The target was a BFN domain-containing protein from Bacteroidota: MYYVFRVLNPEDEHFVRDYCLTPCMSFLEFHHFLRRDLQLEGVGLASFFTTTEDYQPLMELTEMDMENDTDLPAIPMEQILVREVVNEVGQRLIYCFDILSERNLTLELTEKREAGSGTVSCIFAEGENPSASGDELATNRADIELLRMMIGAEDEDYEEDDELYDE

The starting design was an 81-residue minibinder: SKLSPEIKEFVEILIRALENGEMNPKQWEALRKIFSILAKYSGSPRYERTLERILRFFEERVDEDPEYKETFIELLRSLLR

The predicted pose of the binder on its target:
């Protein structure tokens, strides 16, 4: 028994991936595969979310065992198998591959198959991998000056340095 | 990331502080401000709470556990990309 997930990118309508995987794999294993296949190395933390048909989050599957004080229940990715939360064609997930930038891919279980290869593989691909970065935010100059005062001026050891010099 | 070059320079300074020891309370406050700037882009209250929780989780742990410090440093480095 293998599951086929179709993966789309809300930021790029040309991006499509179909992944065929054993539902006995953990979400942590699936996360590691996605990070390698899409070349998302150096992206901080990721999460999966189980969702409604309208992609409204129901439960978070976290990369680390962090306490979650939001309204969503949370389970570490390593503790939960794909088959434990997905068992019907049409079920949807979100993969947030960069939590700090809130960049997401959508997933849908499109097919169950008898045959597959290994634990997980890409069986269809179009479009480029997600970009490494988004557009720059417009930053308030007052915010920059405040940050400079907090970090730069007060941490400058050289200004208060009474070094001994060798003439 | 979506941060301006000036703010990325501040993140680099904070990373070096973590690598060389501990961040002081003002440096943590500056990092909270940087995360607040990220949250304004989203406009999502849940996303803002998520960022605050991530920051609190690591602030409580990075001085006690080298693995959490390394993880947090890598997380901050992702903002430089």
């Amino acid at each position: 028994m293998y599951y086929v997930f179709r993966v789309l990118n809300p930021e790029d309508e040309h991006f499509v991936r179909d992944y065929c995987l054993t539902p006995c794999m953990s979400f942590l294993e699936f996360h590691h595969f996605l990070r390698r296949d899409l070349q998302l190395e150096g992206v901080g933390l990721a999460s999966f979310f189980t969702t409604t048909e309208d992609y409204q989050p129901l439960m978070e599957l976290t990369e680390m065992d962090m306490e979650n004080d939001t309204d969503l229940p949370a389970i570490p990715m390593e503790q939960i198998l794909v088959r434990e939360v997905v068992n019907e064609v049409g079920q949807r997930l979100i993969y947030c591959f960069d939590i700090l930038s809130e960049r997401n891919l959508t997933l849908e279980l499109t097919e169950k198959r008898e045959a597959g290869s290994g634990t997980v593989s890409c069986i269809f691909a179009e479009g480029e991998n997600p970009s490494a970065s988004g557009d720059e935010l417009a930053t308030n100059r007052a915010d920059i000056e405040l940050l400079r005062m907090m970090i730069g001026a007060e941490d400058e050891d050289y200004e208060e340095d009474d070094e001994l010099y060798d003439e | 990331s979506k941060l301006s070059p000036e703010i990325k320079e501040f993140v680099e300074i904070l990373i070096r502080a973590l690598e060389n020891g501990e961040m002081n309370p003002k440096q943590w406050e500056a990092l909270r401000k940087i995360f607040s700037i990220l949250a304004k882009y989203s406009g999502s209250p849940r996303y803002e709470r998520t960022l605050e929780r991530i920051l609190r989780f690591f602030e409580e742990r990075v001085d006690e556990d080298p693995e959490y410090k390394e993880t947090f440093i890598e997380l901050l480095r992702s903002l430089l990309r």

The binder's first two helices met a target helix bearing Leu147, Met150 and Ile151. Its third and fourth helices lay against target loops, where hydrophobic Leu45, Met64, Ile99 and Leu100 were bordered by acidic residues. All structures and outcomes here were computed rather than measured, with each design judged at its predicted interface.

Round 1 made the binder mutation S44K, which by the model's reckoning gave a weaker binder than the running best. Loop residue Ser44 had only grazed target Glu102. Lysine formed a salt bridge with it, but binder Ser42 lost its hydrogen bond to that same glutamate, so the new pairing may have cost more than it supplied.

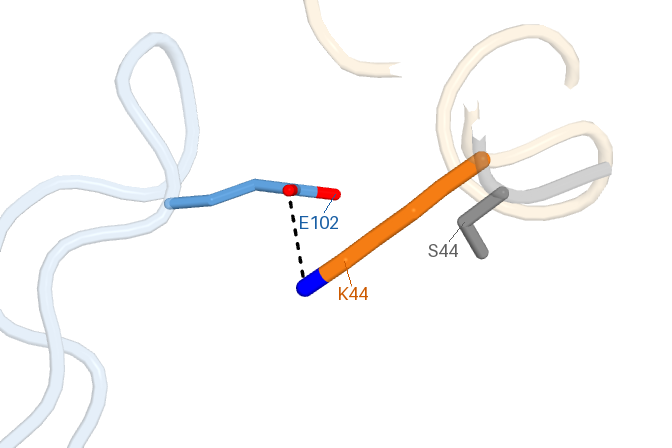
S44K beside target Glu102, with the old side chain gray, the new one orange and the target blue. Each close-up shows one of several predicted models, with close polar atoms joined by dashes; only those that persist from model to model count as bonds in the text.

Round 2 combined L3V, K33Q, L38V and L75I, and the predicted grip loosened. Gln33 lacked lysine's salt bridge to target Asp143, while Ile75 kept target Leu45 but lost Gly44 and Leu100. Binder positions 3 and 38 stayed marginal, and Lys2 lost its packing. No single mutation could be blamed.

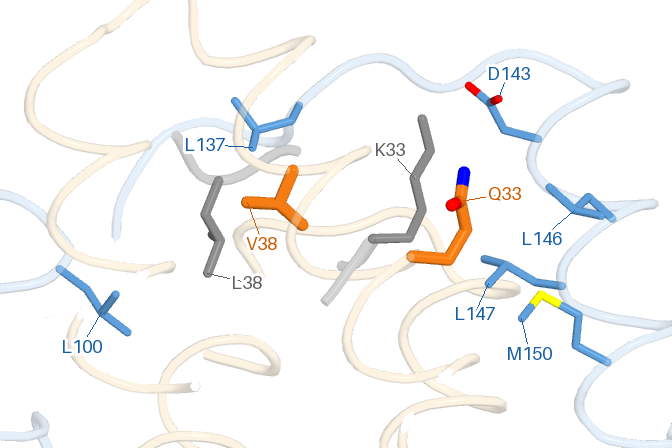
K33Q and L38V with target Leu100, Leu137, Asp143 and Leu147.

With F10L in round 3, the binder was predicted to bind more tightly, and this became the running best. In helix 1, leucine gave up target Ile144 but kept Leu147, Arg148 and Ile151. Binder Gln27 gained a hydrogen bond to the Ile151 backbone, suggesting that the smaller hydrophobic side chain let the helices settle together.

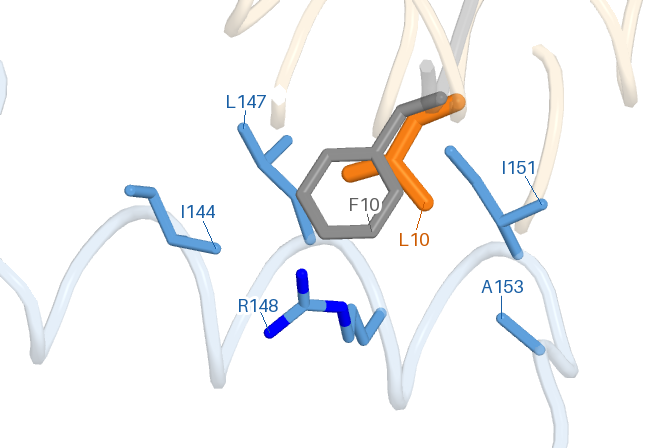
F10L with target Ile144, Leu147, Arg148 and Ile151.

Given P5S, Y41G, L51E and L75P in round 4, the binder was expected to bind far worse. It could not be placed reliably, so its new contacts were unknown. Binder Pro5 and Tyr41 had touched target Glu136 and Leu137 respectively, and both leucines had met target Leu100. Glycine and proline tend to destabilize helices, and glutamate suits a hydrophobic patch poorly; any of these could have contributed.

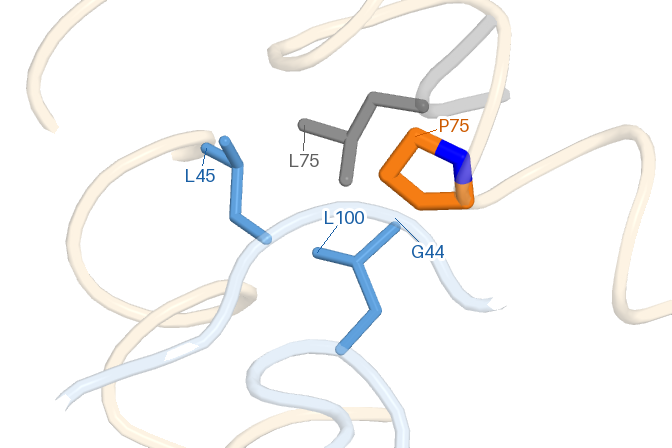
L75P laid onto the earlier design's pose, with target Gly44, Leu45 and Leu100.

With Q27K in round 5, the modelled grip was about the same, and the mutation was not kept. Lysine in helix 2 only brushed target Met150 and Ile151, losing glutamine's hydrogen bond to the Ile151 backbone. That bond therefore seemed dispensable.

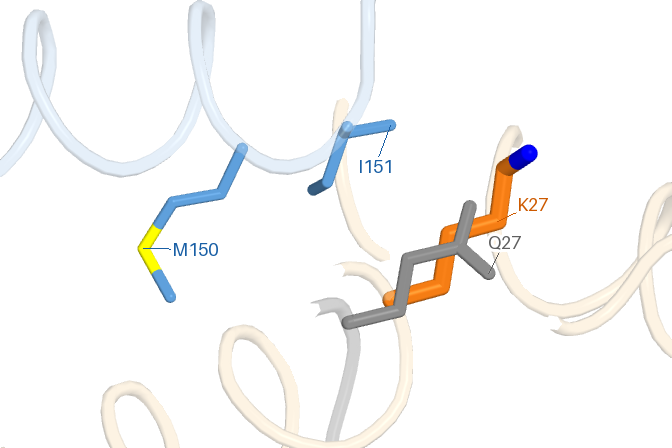
Q27K with target Met150 and Ile151.

Round 6 tried I54T, which the model reckoned a stronger binder, and it was carried forward. Ile54 in helix 3 had rested on target Ile99, which threonine hardly reached. Elsewhere, binder Thr50 took up Ile99, Phe58 met target Leu45, and Arg56 formed a salt bridge with target Glu67. Removing bulk may have let the whole helix sit better.

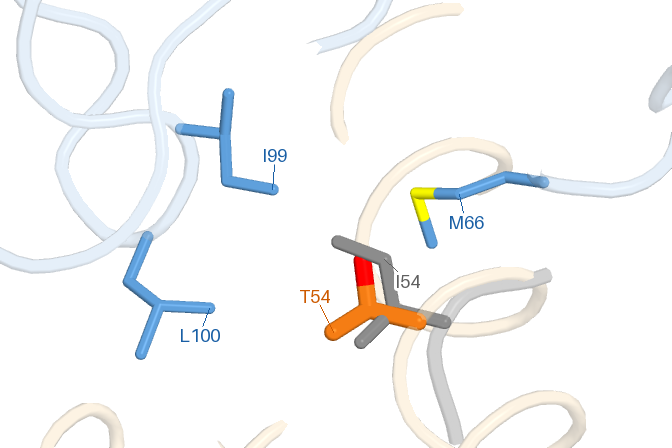
I54T with target Met66, Ile99 and Leu100.

Once K33L was made in round 7, the predicted grip roughly matched that of the running best, which stood. Leucine in helix 2 kept target Leu146 and Leu147 but lost Met150. Lys33 had no salt bridge in this running best, so another hydrocarbon chain could plausibly do its job.

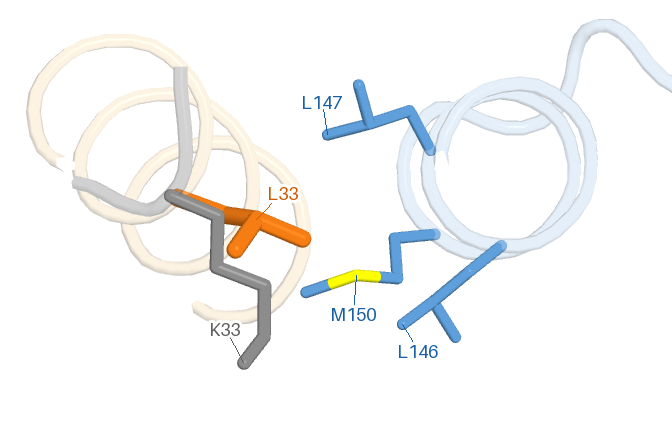
K33L with target Leu146, Leu147 and Met150.

With R46N and R81W in round 8, the binder appeared in the model to bind just as tightly, and neither was kept. Asn46 lost arginine's salt bridge to target Asp71. At the binder's end, Trp81 traded a hydrogen bond to the target Gly42 backbone for packing against Leu40, Val43, Ser131 and Ala132. Gains and losses may have cancelled.

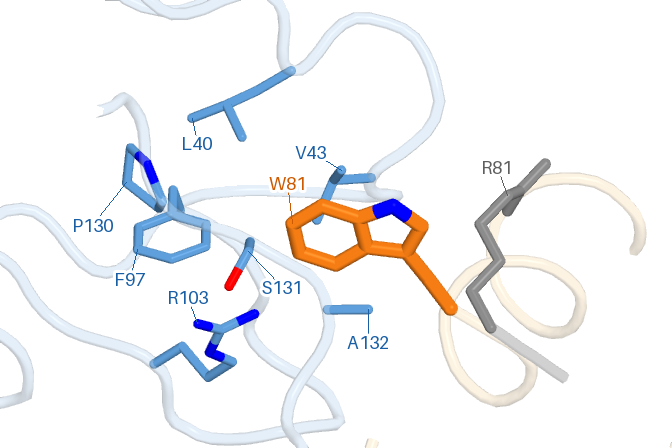
R81W with target Leu40, Val43, Ser131 and Ala132.

Given K2R and L38M in round 9, the binder was expected to bind better, and both entered the running best. Arg2 retained lysine's hold on the target loop from Gly134 to Leu137 and added a hydrogen bond to the Asp135 backbone. In helix 2, the longer, flexible Met38 settled against target Leu100, which leucine had only skimmed. Either could have supplied the gain.

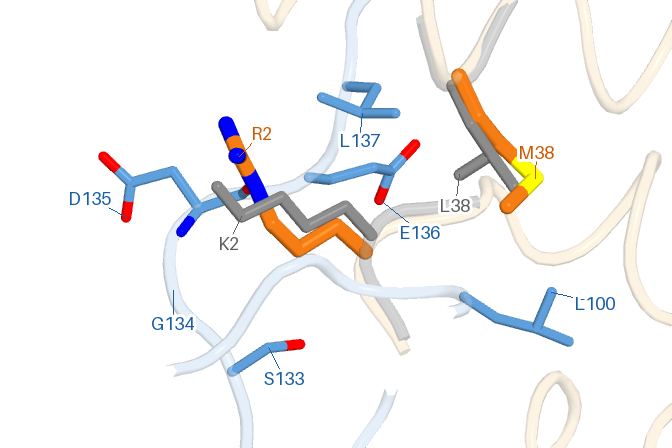
K2R and L38M with target Leu100, Gly134, Asp135 and Leu137.

With R46E and L79A in round 10, the computed grip was worse. Glu46 in helix 3 kept target Pro57 but lost Phe49, Leu72 and the salt bridge to Asp71. Ala79 in helix 4 scarcely reached target Leu100. Both the charge reversal near an acidic loop and the thinner packing were plausible causes.

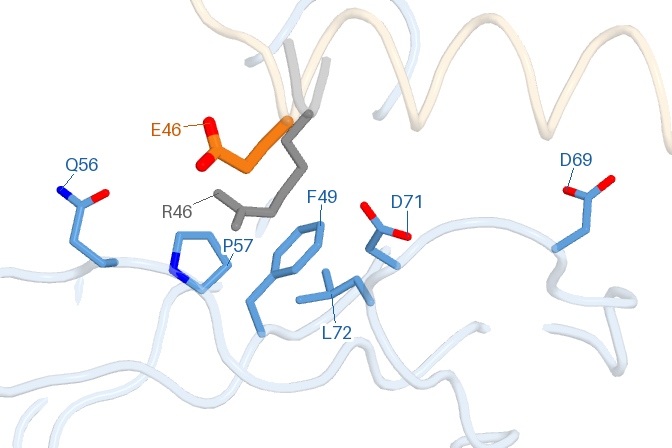
R46E with target Phe49, Pro57, Asp71 and Leu72.

Round 11 made I7T, by the model's reckoning about as good a binder as the running best, which was retained. Ile7 in helix 1 had leaned on target Thr139 and Leu147, whereas threonine only grazed Thr139 and Ile144. That packing apparently mattered little.

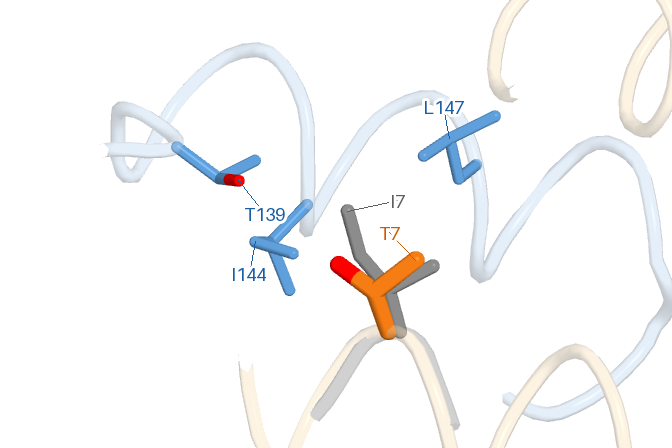
I7T with target Thr139, Ile144 and Leu147.

Once L10K and T50A were made in round 12, the predicted grip was far looser. Lys10 kept target Ile151 but lost Leu147 and Arg148, and Ala50 let go of target Ile99. A positive charge on a hydrophobic patch beside Arg148 was probably costly, although the pairing left its share uncertain.

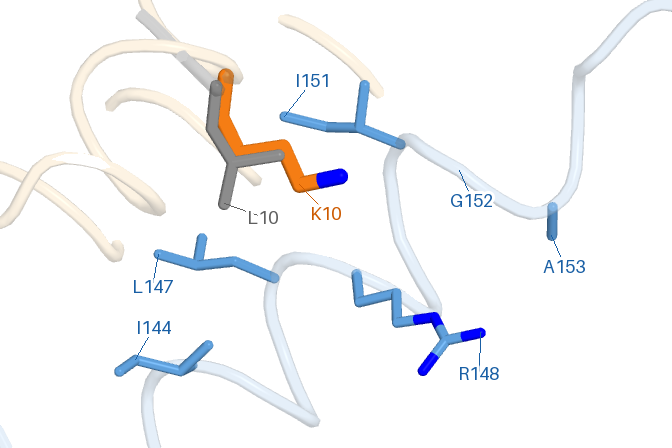
L10K with target Leu147, Arg148 and Ile151.

With K26S, Y47H, E74L and L75A in round 13, the binder was predicted to bind more tightly, and all were kept. Ser26 gained a hydrogen bond to the target Met150 backbone. His47 packed less widely than tyrosine but preserved its bond to the target Leu100 backbone. In helix 4, Leu74 reached target Gly42 and Gly44, where glutamate had made no lasting contact, while Ala75 retained only target Leu45. Leu74 may have compensated for its shrunken neighbour, but the credit belonged to the set.

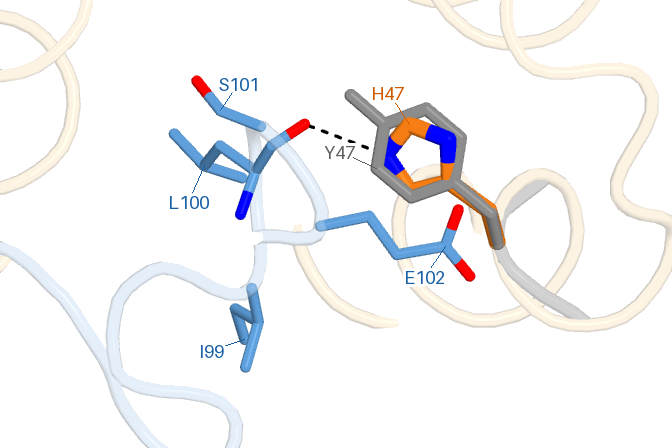
Y47H with target Ile99, Leu100, Ser101 and Glu102.

Given R49I in round 14, the binder was expected to bind far worse. Arg49 in helix 3 had lain against target Asp71 and formed a salt bridge with it; with isoleucine, no trustworthy arrangement of the complex emerged. This lone mutation suggested that the acidic loop favored a long, positive partner there.

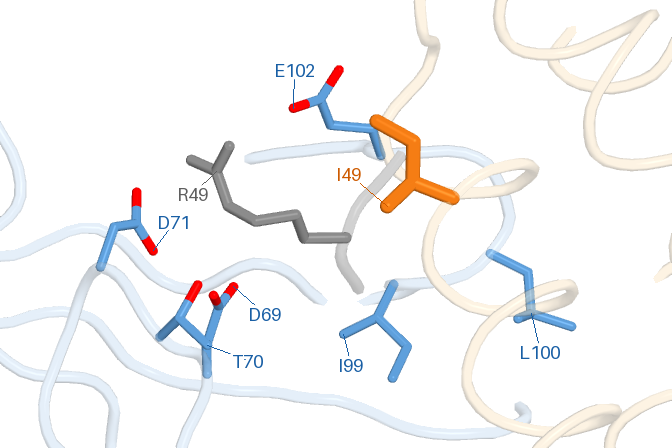
R49I laid onto the earlier design's pose, with target Asp69, Thr70 and Asp71.

With L14Y, K33Q, R49N and S78Q in round 15, the modelled grip was far worse, and the binder's placement was again uncertain. Binder Leu14 had touched target Ile151, Lys33 and Arg49 had paired with target Asp143 and Asp71, and Ser78 had been peripheral. Losing Arg49 fitted the previous result, though the other mutations could also have hurt.

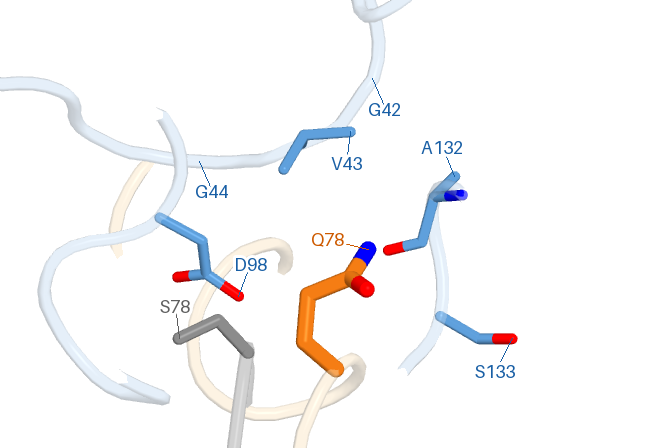
S78Q with target Gly42, Gly44 and Asp98.

Round 16 paired I7K with Q27E, which the model reckoned a weaker binder. Position 7 shifted from target Thr139 to Ile144, Glu27 lost the bond to the target Ile151 backbone, and binder Arg2 lost its bond to the target Asp135 backbone. Both mutated positions had tolerated earlier replacements, so these particular charges may have mattered more than the lost contacts.

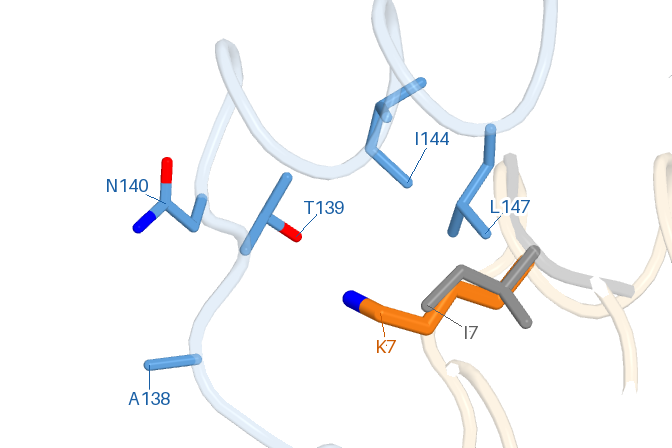
I7K with target Thr139, Ile144 and Leu147.

Once I13Q was made in round 17, the predicted grip was about as tight as before, and the running best stood. Gln13 in helix 1 exchanged contact with target Ile151 for Ala153, apparently an even trade.

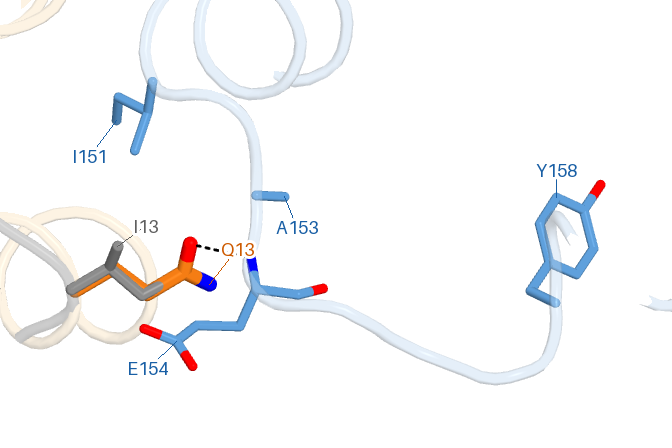
I13Q with target Ile151 and Ala153.

The best design overall came from round 13 and carried K2R, F10L, K26S, L38M, Y47H, I54T, E74L and L75A. It had a confidently modelled interface and was predicted to bind far better than the starting design.

Its sequence was: SRLSPEIKELVEILIRALENGEMNPSQWEALRKIFSIMAKYSGSPRHERTLERTLRFFEERVDEDPEYKETFILALRSLLR

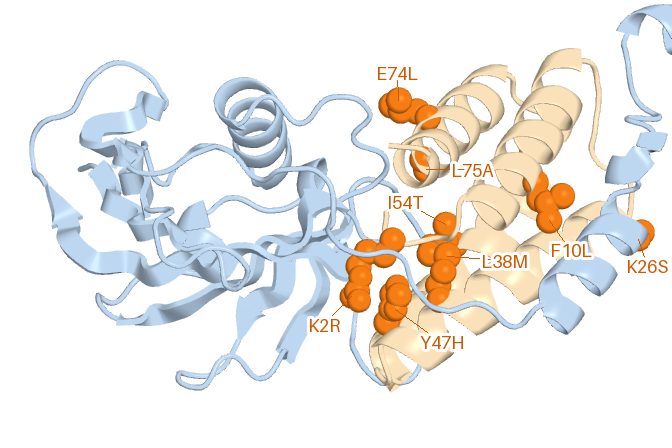
The final complex, with the target pale blue, the binder pale orange and side chains that differ from the start as orange spheres.

The predictions favored hydrophobic cover for two parts of the target. Binder Leu10, Leu14, Ala30 and Ile34 met the target helix around Leu147 and Ile151, with leucine preferred to phenylalanine at position 10. Binder Phe35, Met38, Leu51 and Leu79 gathered around target Leu100, where position 54 did better with small threonine than with isoleucine.

Beside target Asp71, they favored binder arginines, most clearly at position 49 and probably at 46. Hydrogen bonds to the target backbone from binder Arg2, Ser26 and His47, and packing from Leu74, belonged to favored combinations but were never isolated. Binder positions 7, 13, 27 and 33 each tolerated a substitution. The predictions argued against removing Arg49 or placing lysine at 44 and, less certainly because the mutations came in groups, against charges at 10 or 51, lysine at 7, glutamate at 27 or 46, and glycine or proline within the contacting helices.